# Reshaping a minibinder for a BFN domain-containing protein

The surface under this 74-residue helical minibinder takes in the aromatic and aliphatic side chains near the C terminus of a BFN domain-containing protein, along with an exposed strand and several loops. All structures and binding effects here are computed, and only experiments could confirm them.

Target sequence: MSLRQMSIQGLHRCRKACKTALILDSSAGWKLWIALTREEAHRIASELQIESNRPACRCHANSLYALIEGLLSPGGIGITSVILDASGGDMVVATVKMQTGALDTAATCHTADALALAIRLRVPVFATETLAKLVEAKDAGRRQDPLPADAETASWLDKIKPADFAQ

Starting binder: SVERHYDKFMARLEEIYAKRRGGAREMRDARRFGDRALRRLLADPGYSADDIEDFVMDLKAFVRNPQDMLPFLN

Computed backbone of the complex, before any changes:
């Protein structure tokens, strides 16, 4: 029962709620959803290079994470991984693992910034066993409640044209 | 109108969920999601055809795969 490797699937935006989440897939098949503020979503999207047509909004995307990247090698610092853990109240917290010379160190970091760094630096992201168990328990409850649409329902949905709602 | 078609959509969905074991909870969640989405659309009197499309696509997405949309249900 060790750390679970996570991969970043991408951003999910609910158009009407003006909400964005970053989705991570675990090697065990469950998903972790990290709710993001608008500013956090912008920074992560920039690291994922999703906003290809965004004019002239470059200052936040490159100022801090690019500076940190540029300082690592001259400082003798290697970021080795990001560890996501559970905190009370459904909070996800992040720890950035580092190696400085012969010393292994770690620092806590805001989750969105730690993940932005992980994307930029291409370092692995892990979840602790505690977080994995919490998410797995919540997923088990959800699977019992909501069911995906059956074939009849999906066929009916396919016939619904958004333009008809304007009539 | 948007409201008339929304009412038709919800009426049909209620019929579908009435045939399902556990469908009352599914209908309640869909109604909460849809009513909120409609209220937000109508709160901006200048909403566009693109806003209507987003609204309808969100409704369809919620019904098709509700587990993917539950994080956004308030």
């Amino acid at each position: 029962m060790s750390l679970r490797q996570m991969s970043i699937q991408g951003l999910h935006r609910c158009r009407k709620a003006c909400k964005t989440a970053l989705i991570l897939d675990s090697s065990a098949g469950w998903k972790l959803w990290i709710a993001l503020t608008r500013e956090e979503a912008h920074r992560i999207a920039s690291e994922l290079q999703i906003e290809s047509n965004r004019p002239a909004c470059r200052c936040h995307a490159n100022s801090l994470y690019a500076l940190i990247e540029g300082l690592l090698s001259p400082g003798g610092i290697g970021i080795t991984s990001v560890i996501l853990d559970a905190s009370g109240g459904d909070m996800v917290v992040a720890t950035v693992k580092m190696q400085t010379g012969a010393l292994d160190t770690a620092a806590t970091c805001h989750t969105a910034d730690a993940l932005a760094l992980a994307i930029r630096l291409r370092v692995p992201v892990f979840a602790t066993e505690t977080l994995a168990k919490l998410v797995e328990a919540k997923d088990a409850g959800r699977r019992q409640d909501p069911l995906p649409a059956d074939a009849e329902t999906a066929s009916w949905l396919d016939k619904i044209k958004p333009a008809d709602f304007a009539q | 109108s948007v409201e008339r078609h929304y009412d038709k959509f919800m009426a049909r969905l209620e019929e579908i969920y009435a045939k399902r074991r556990g469908g009352a909870r599914e209908m309640r969640d869909a109604r909460r999601f849809g009513d909120r989405a409609l209220r937000r659309l109508l709160a901006d009197p200048g909403y566009s055809a693109d806003d209507i499309e987003d609204f309808v696509m969100d409704l369809k997405a919620f019904v098709r795969n509700p587990q993917d949309m539950l994080p956004f249900l308030n």

Each trial makes replacements in the working design, the best binder so far, and is compared with it.

## 1. What does H5W/P71A do?

Computed binding goes down. In the starting binder, H5 on helix 1 hydrogen-bonds to the target's D164 backbone and rests against F165, while P71 in the tail touches the target's W33. Tryptophan adds bulk and alanine removes a rigid ring, but the variant has no reliable pose to show which matters.

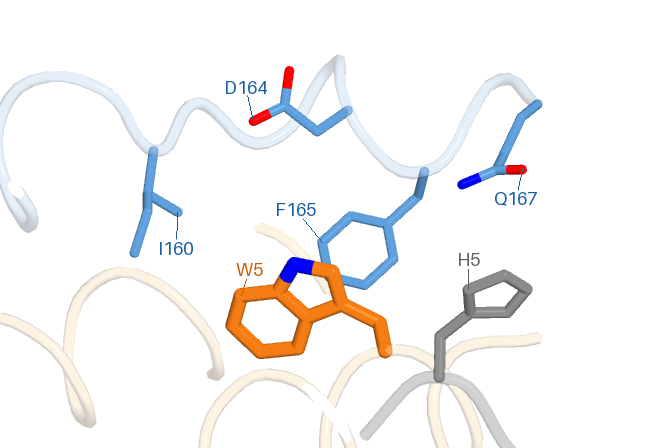
H5W near the target's I160, D164, F165 and Q167, with the old side chain gray, the new one orange and target residues blue. In every panel, a dashed line is a polar contact in that particular model; the description keeps to bonds found in a majority of the models.

## 2. How does A37S/E53Y/F72L fare?

It scores far above the starting binder and becomes the working design. The pose shifts: where F72 lay against the target's H12, C14 and K19, L72 meets its strand residues W33 and A35, a plausible seat for a smaller nonpolar side chain. Binder R32 and R36 gain salt bridges to the target's D90. Y53 on helix 3 touches the target's P162, as glutamate did, and position 37 still makes no steady contact. No single replacement can take the credit.

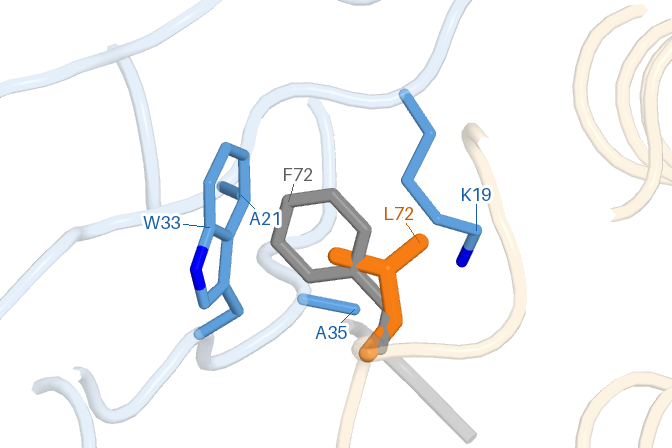
F72L with the target's K19, A21, W33 and A35, the old binder laid onto the new pose.

## 3. What follows from F9I/P66E?

A large predicted loss follows, and the pose becomes uncertain. In the working design, F9 on helix 1 fits against the target's W156, L157 and I160, and P66 on helix 4 meets its P146. Isoleucine may fill the first patch poorly, and glutamate brings charge to a nonpolar contact.

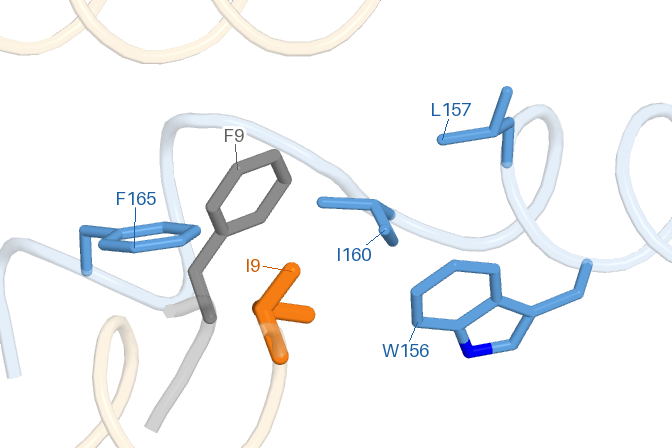
F9I beside the target's W156, L157, I160 and F165.

## 4. How does S1M/R25K/M69W compare?

It scores below the working design. M1 touches the target's Q167 without serine's backbone hydrogen bond, and K25 loses arginine's bond to the target's G141 backbone. W69 keeps methionine's contact with the target's A17 and adds K19, but binder D54 and D58 lose their contacts with C18 in that same target loop. The larger ring may disturb the fit there.

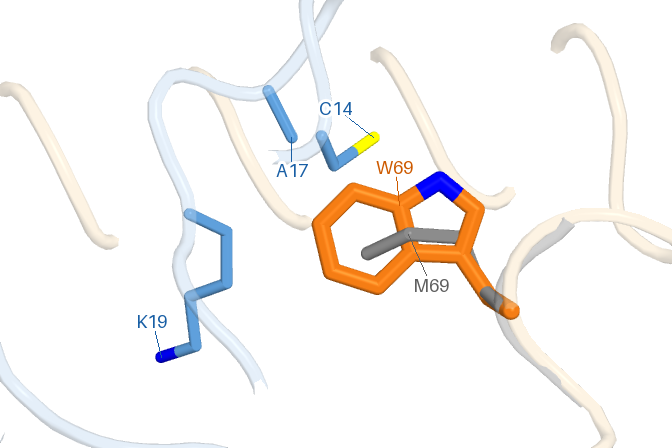
M69W beside the target's C14, A17 and K19.

## 5. What happens with K60Q/A61P/L72I?

Computed binding drops sharply, and no dependable pose emerges. Binder K60 had hydrogen-bonded to the target's L157 and I160 backbones, A61 had touched its A17, and L72 its W33 and A35. Proline could disrupt helix 3, though the lost lysine charge or isoleucine's different branching may also contribute.

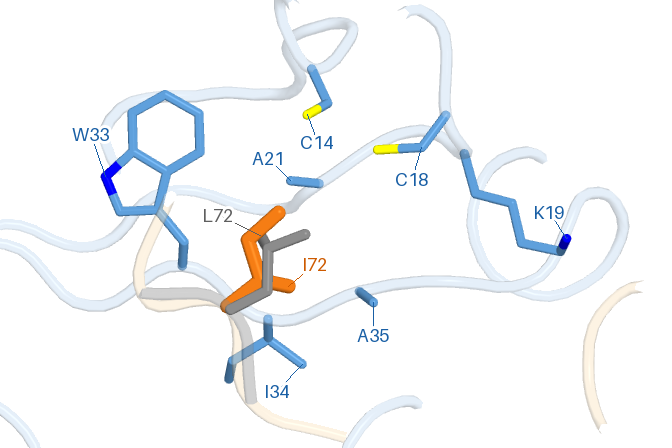
L72I among target residues including K19, A21, W33 and A35.

## 6. Where does Y6F/F33D land?

It lands far below the working design. Binder position 6 only grazes the target's F165 with either ring. F33 on helix 2 had brushed the target's K19, whereas D33 makes no steady contact. Binder R25 loses its bond to the target's G141, and R36 its packing against D90 and M91. Aspartate may unsettle helix 2, but the direct contacts explain little.

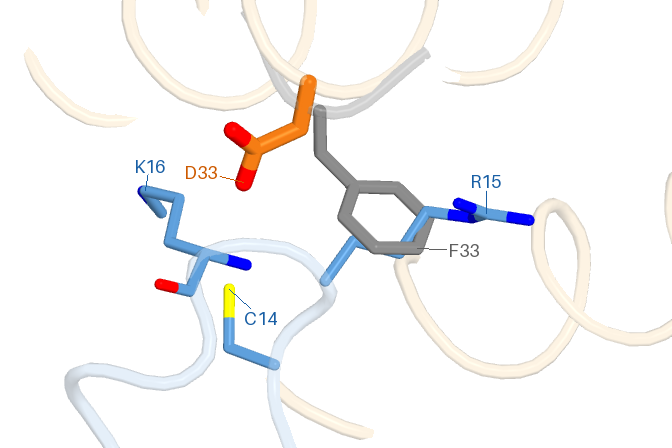
F33D near the target's C14, R15 and K16, the old binder laid onto the new pose.

## 7. What is the effect of H5E/V63A/L73I?

The predicted loss is large. E5 still touches the target's F165 but loses histidine's bond to D164, whose negative charge may repel it. A63 meets the target's L157 with less bulk than valine. In the tail, I73 keeps leucine's backbone bonds to the target's W33 and A35 and its contacts with V92 and K138, but trades L32 and D90 for M91.

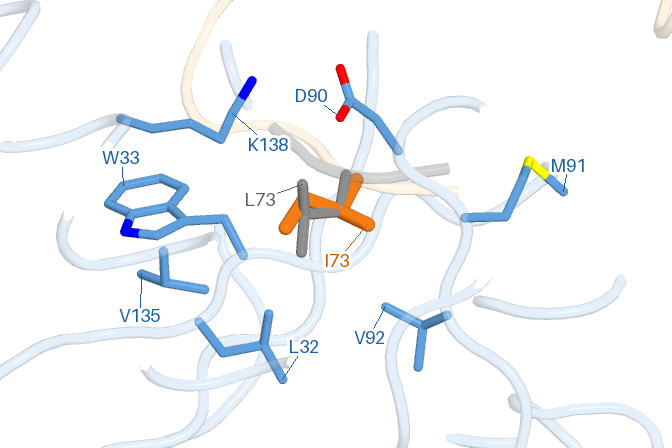
L73I among target residues including L32, W33, D90, V92 and K138.

## 8. What comes of R20G/L72E?

Computed binding goes down steeply. Glycine removes the faint contact between the binder's loop residue R20 and the target's L147 and P148. E72 still reaches the target's W33 but no longer A35, and binder R36 loses its salt bridge to the target's D90. A carboxylate probably suits this nonpolar seat poorly, although glycine could also loosen the binder.

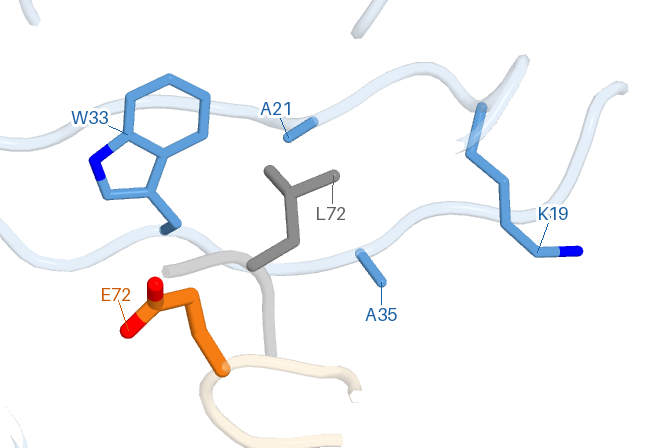
L72E beside the target's K19, A21, W33 and A35.

## 9. How does S1E/V63I/L73E perform?

It scores far below the working design, with no trustworthy pose. Binder S1 had bonded to the target's Q167 backbone, V63 had touched its L157, and L73 had nestled among its L32, D90, V92 and K138. Burying glutamate beside D90 could be costly, though that remains an inference.

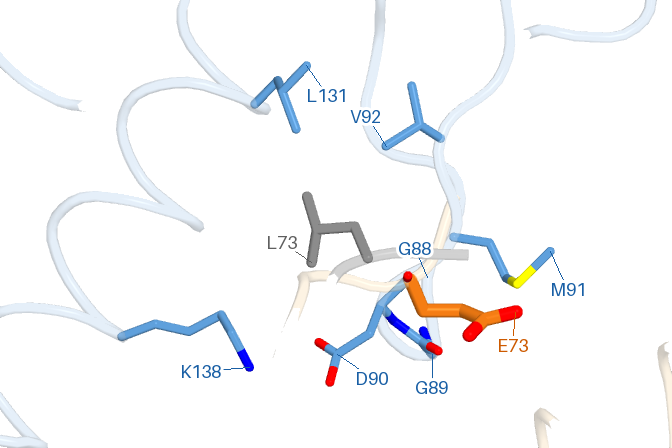
L73E near the target's D90, M91, V92 and K138, the variant laid onto the earlier design's pose.

## 10. What does L13V/R36S/D51S change?

The result is a large predicted loss. V13 touches the target's W156, as leucine did, and S51 removes a negative charge near the target's E39. On helix 2, however, S36 gives up arginine's salt bridge to the target's D90 and its packing against D90 and M91. Serine's lack of reach and charge is a likely contributor.

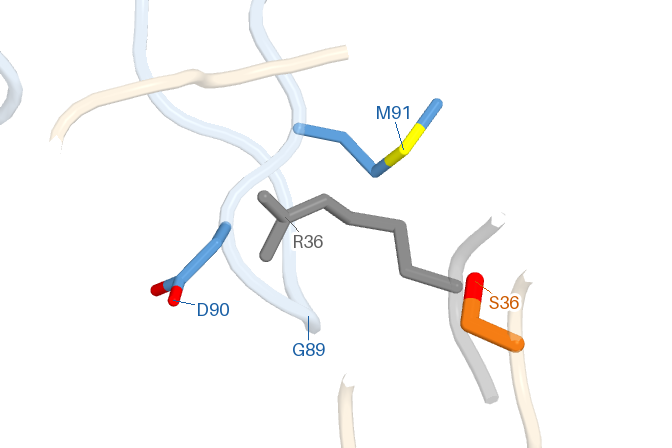
R36S near the target's G89, D90 and M91.

## 11. What happens with L70A/L72D?

Computed binding falls a long way. Binder L70 had touched the target's P146 and bonded through its backbone to K138; A70 touches the target's W33 instead. D72 hydrogen-bonds to the W33 backbone but loses leucine's packing against W33 and A35. As with glutamate, an acid seems a poor substitute for nonpolar bulk here.

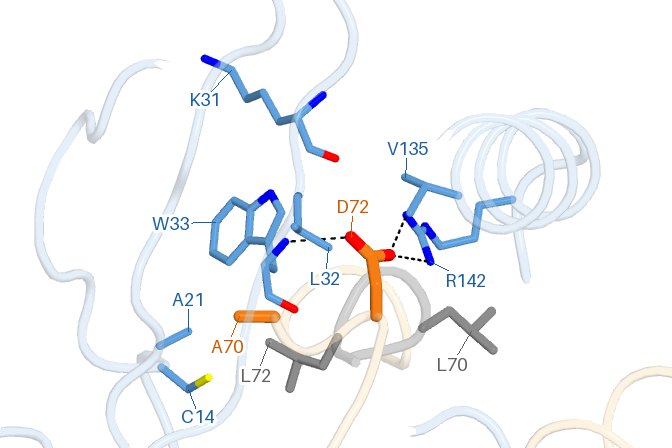
L70A/L72D near target residues including A21, L32, W33 and R142.

## 12. How does H5R/P71S compare?

Computed binding is about level, and the working design stays. R5 reproduces histidine's backbone bond to the target's D164 and its packing on D164 and F165. S71 keeps proline's contact with the target's W33 and hydrogen-bonds to R142, which proline had rested against. Preserving these partners may explain the tolerance.

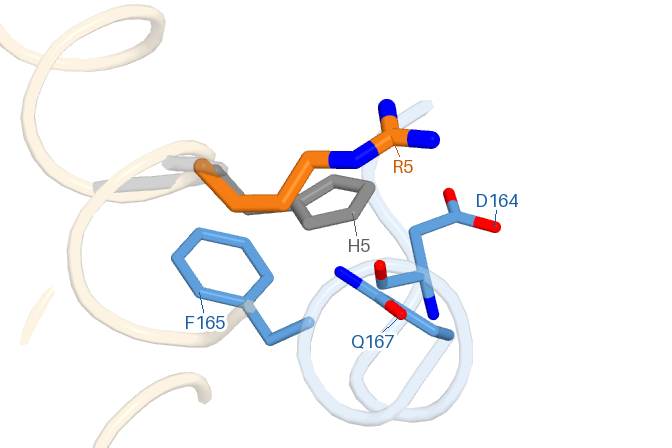
H5R beside the target's D164, F165 and Q167.

## 13. What does V63A/L73I do?

This pair scores far below the working design, so the loss in trial 7 does not require H5E. A63 again touches the target's L157. I73 keeps contact with the target's V92 and K138 but not L32 or D90, and here also loses the backbone bonds to W33 and A35. Branching close to the backbone may hinder the tail's fit, though the smaller A63 could share responsibility.

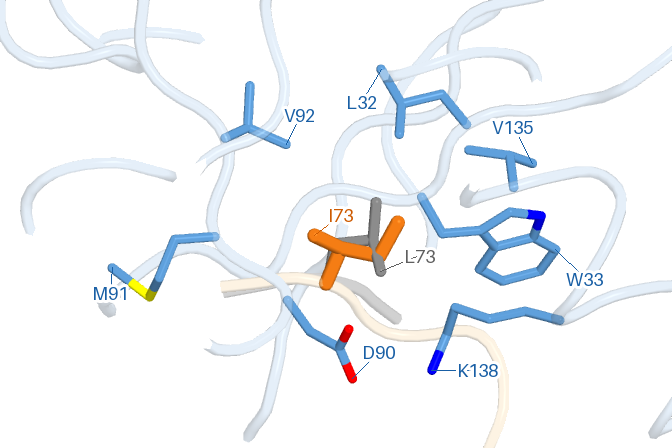
L73I beside target residues including L32, W33, V92 and K138.

## 14. What follows from E26L/D29E?

Computed binding goes up, and this becomes the working design. On helix 2, E26 had only skimmed the target's P146 and L147, whereas L26 settles against the nonpolar ring of P146. D29 had no steady partner; the longer E29 forms a salt bridge with the target's K138, despite approaching the like-charged D90. Either replacement, or both, could supply the gain.

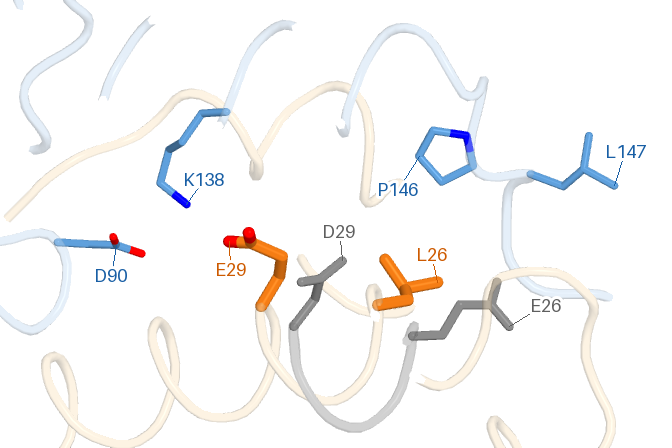
E26L/D29E with the target's D90, K138, P146 and L147.

## 15. How does Q67G/P71A fare?

It brings a large predicted loss. Binder position 67 barely reaches the target before or after, but A71 only skims the target's W33 and R142, where proline sat firmly. Binder E29 also loses its salt bridge to the target's K138. Glycine may loosen helix 4, and alanine offers neither proline's ring nor serine's hydrogen-bonding hydroxyl.

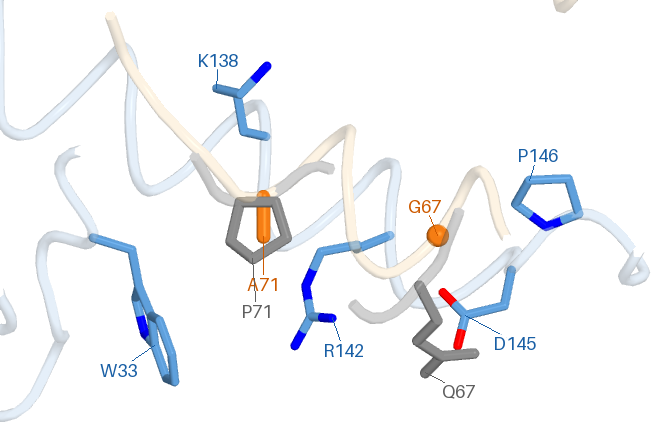
Q67G/P71A near the target's W33, K138, R142, D145 and P146.

## What the target wants from a binder

The best design carries E26L/D29E/A37S/E53Y/F72L and scores far above the start.

Final binder: SVERHYDKFMARLEEIYAKRRGGARLMREARRFGDRSLRRLLADPGYSADDIYDFVMDLKAFVRNPQDMLPLLN

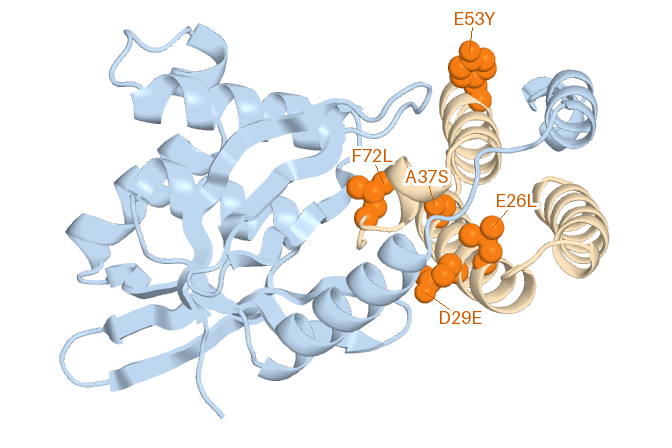
The final complex, with the target pale blue, the binder pale orange and side chains that differ from the start as orange spheres.

Because replacements came in groups, preferences at single positions are inferences. The predictions favor leucines at binder positions 72 and 73, with L72 against the target's W33 and A35 and L73 bonding to their backbones. They also favor nonpolar coverage of the target's W156, L157 and I160 by binder F9, L13 and V63, and of its P146 by binder L26, P66 and L70.

Among polar contacts, the favored design uses long charged side chains: binder R36 reaches the target's D90, E29 its K138, and K60 its L157 and I160 backbones. Histidine or arginine appears to suit binder position 5, and proline or serine position 71.

The predictions argue against acids or isoleucine at binder positions 72 and 73, shrinking F9, R36 or L70, alanine at 63 or 71, and proline within helix 3.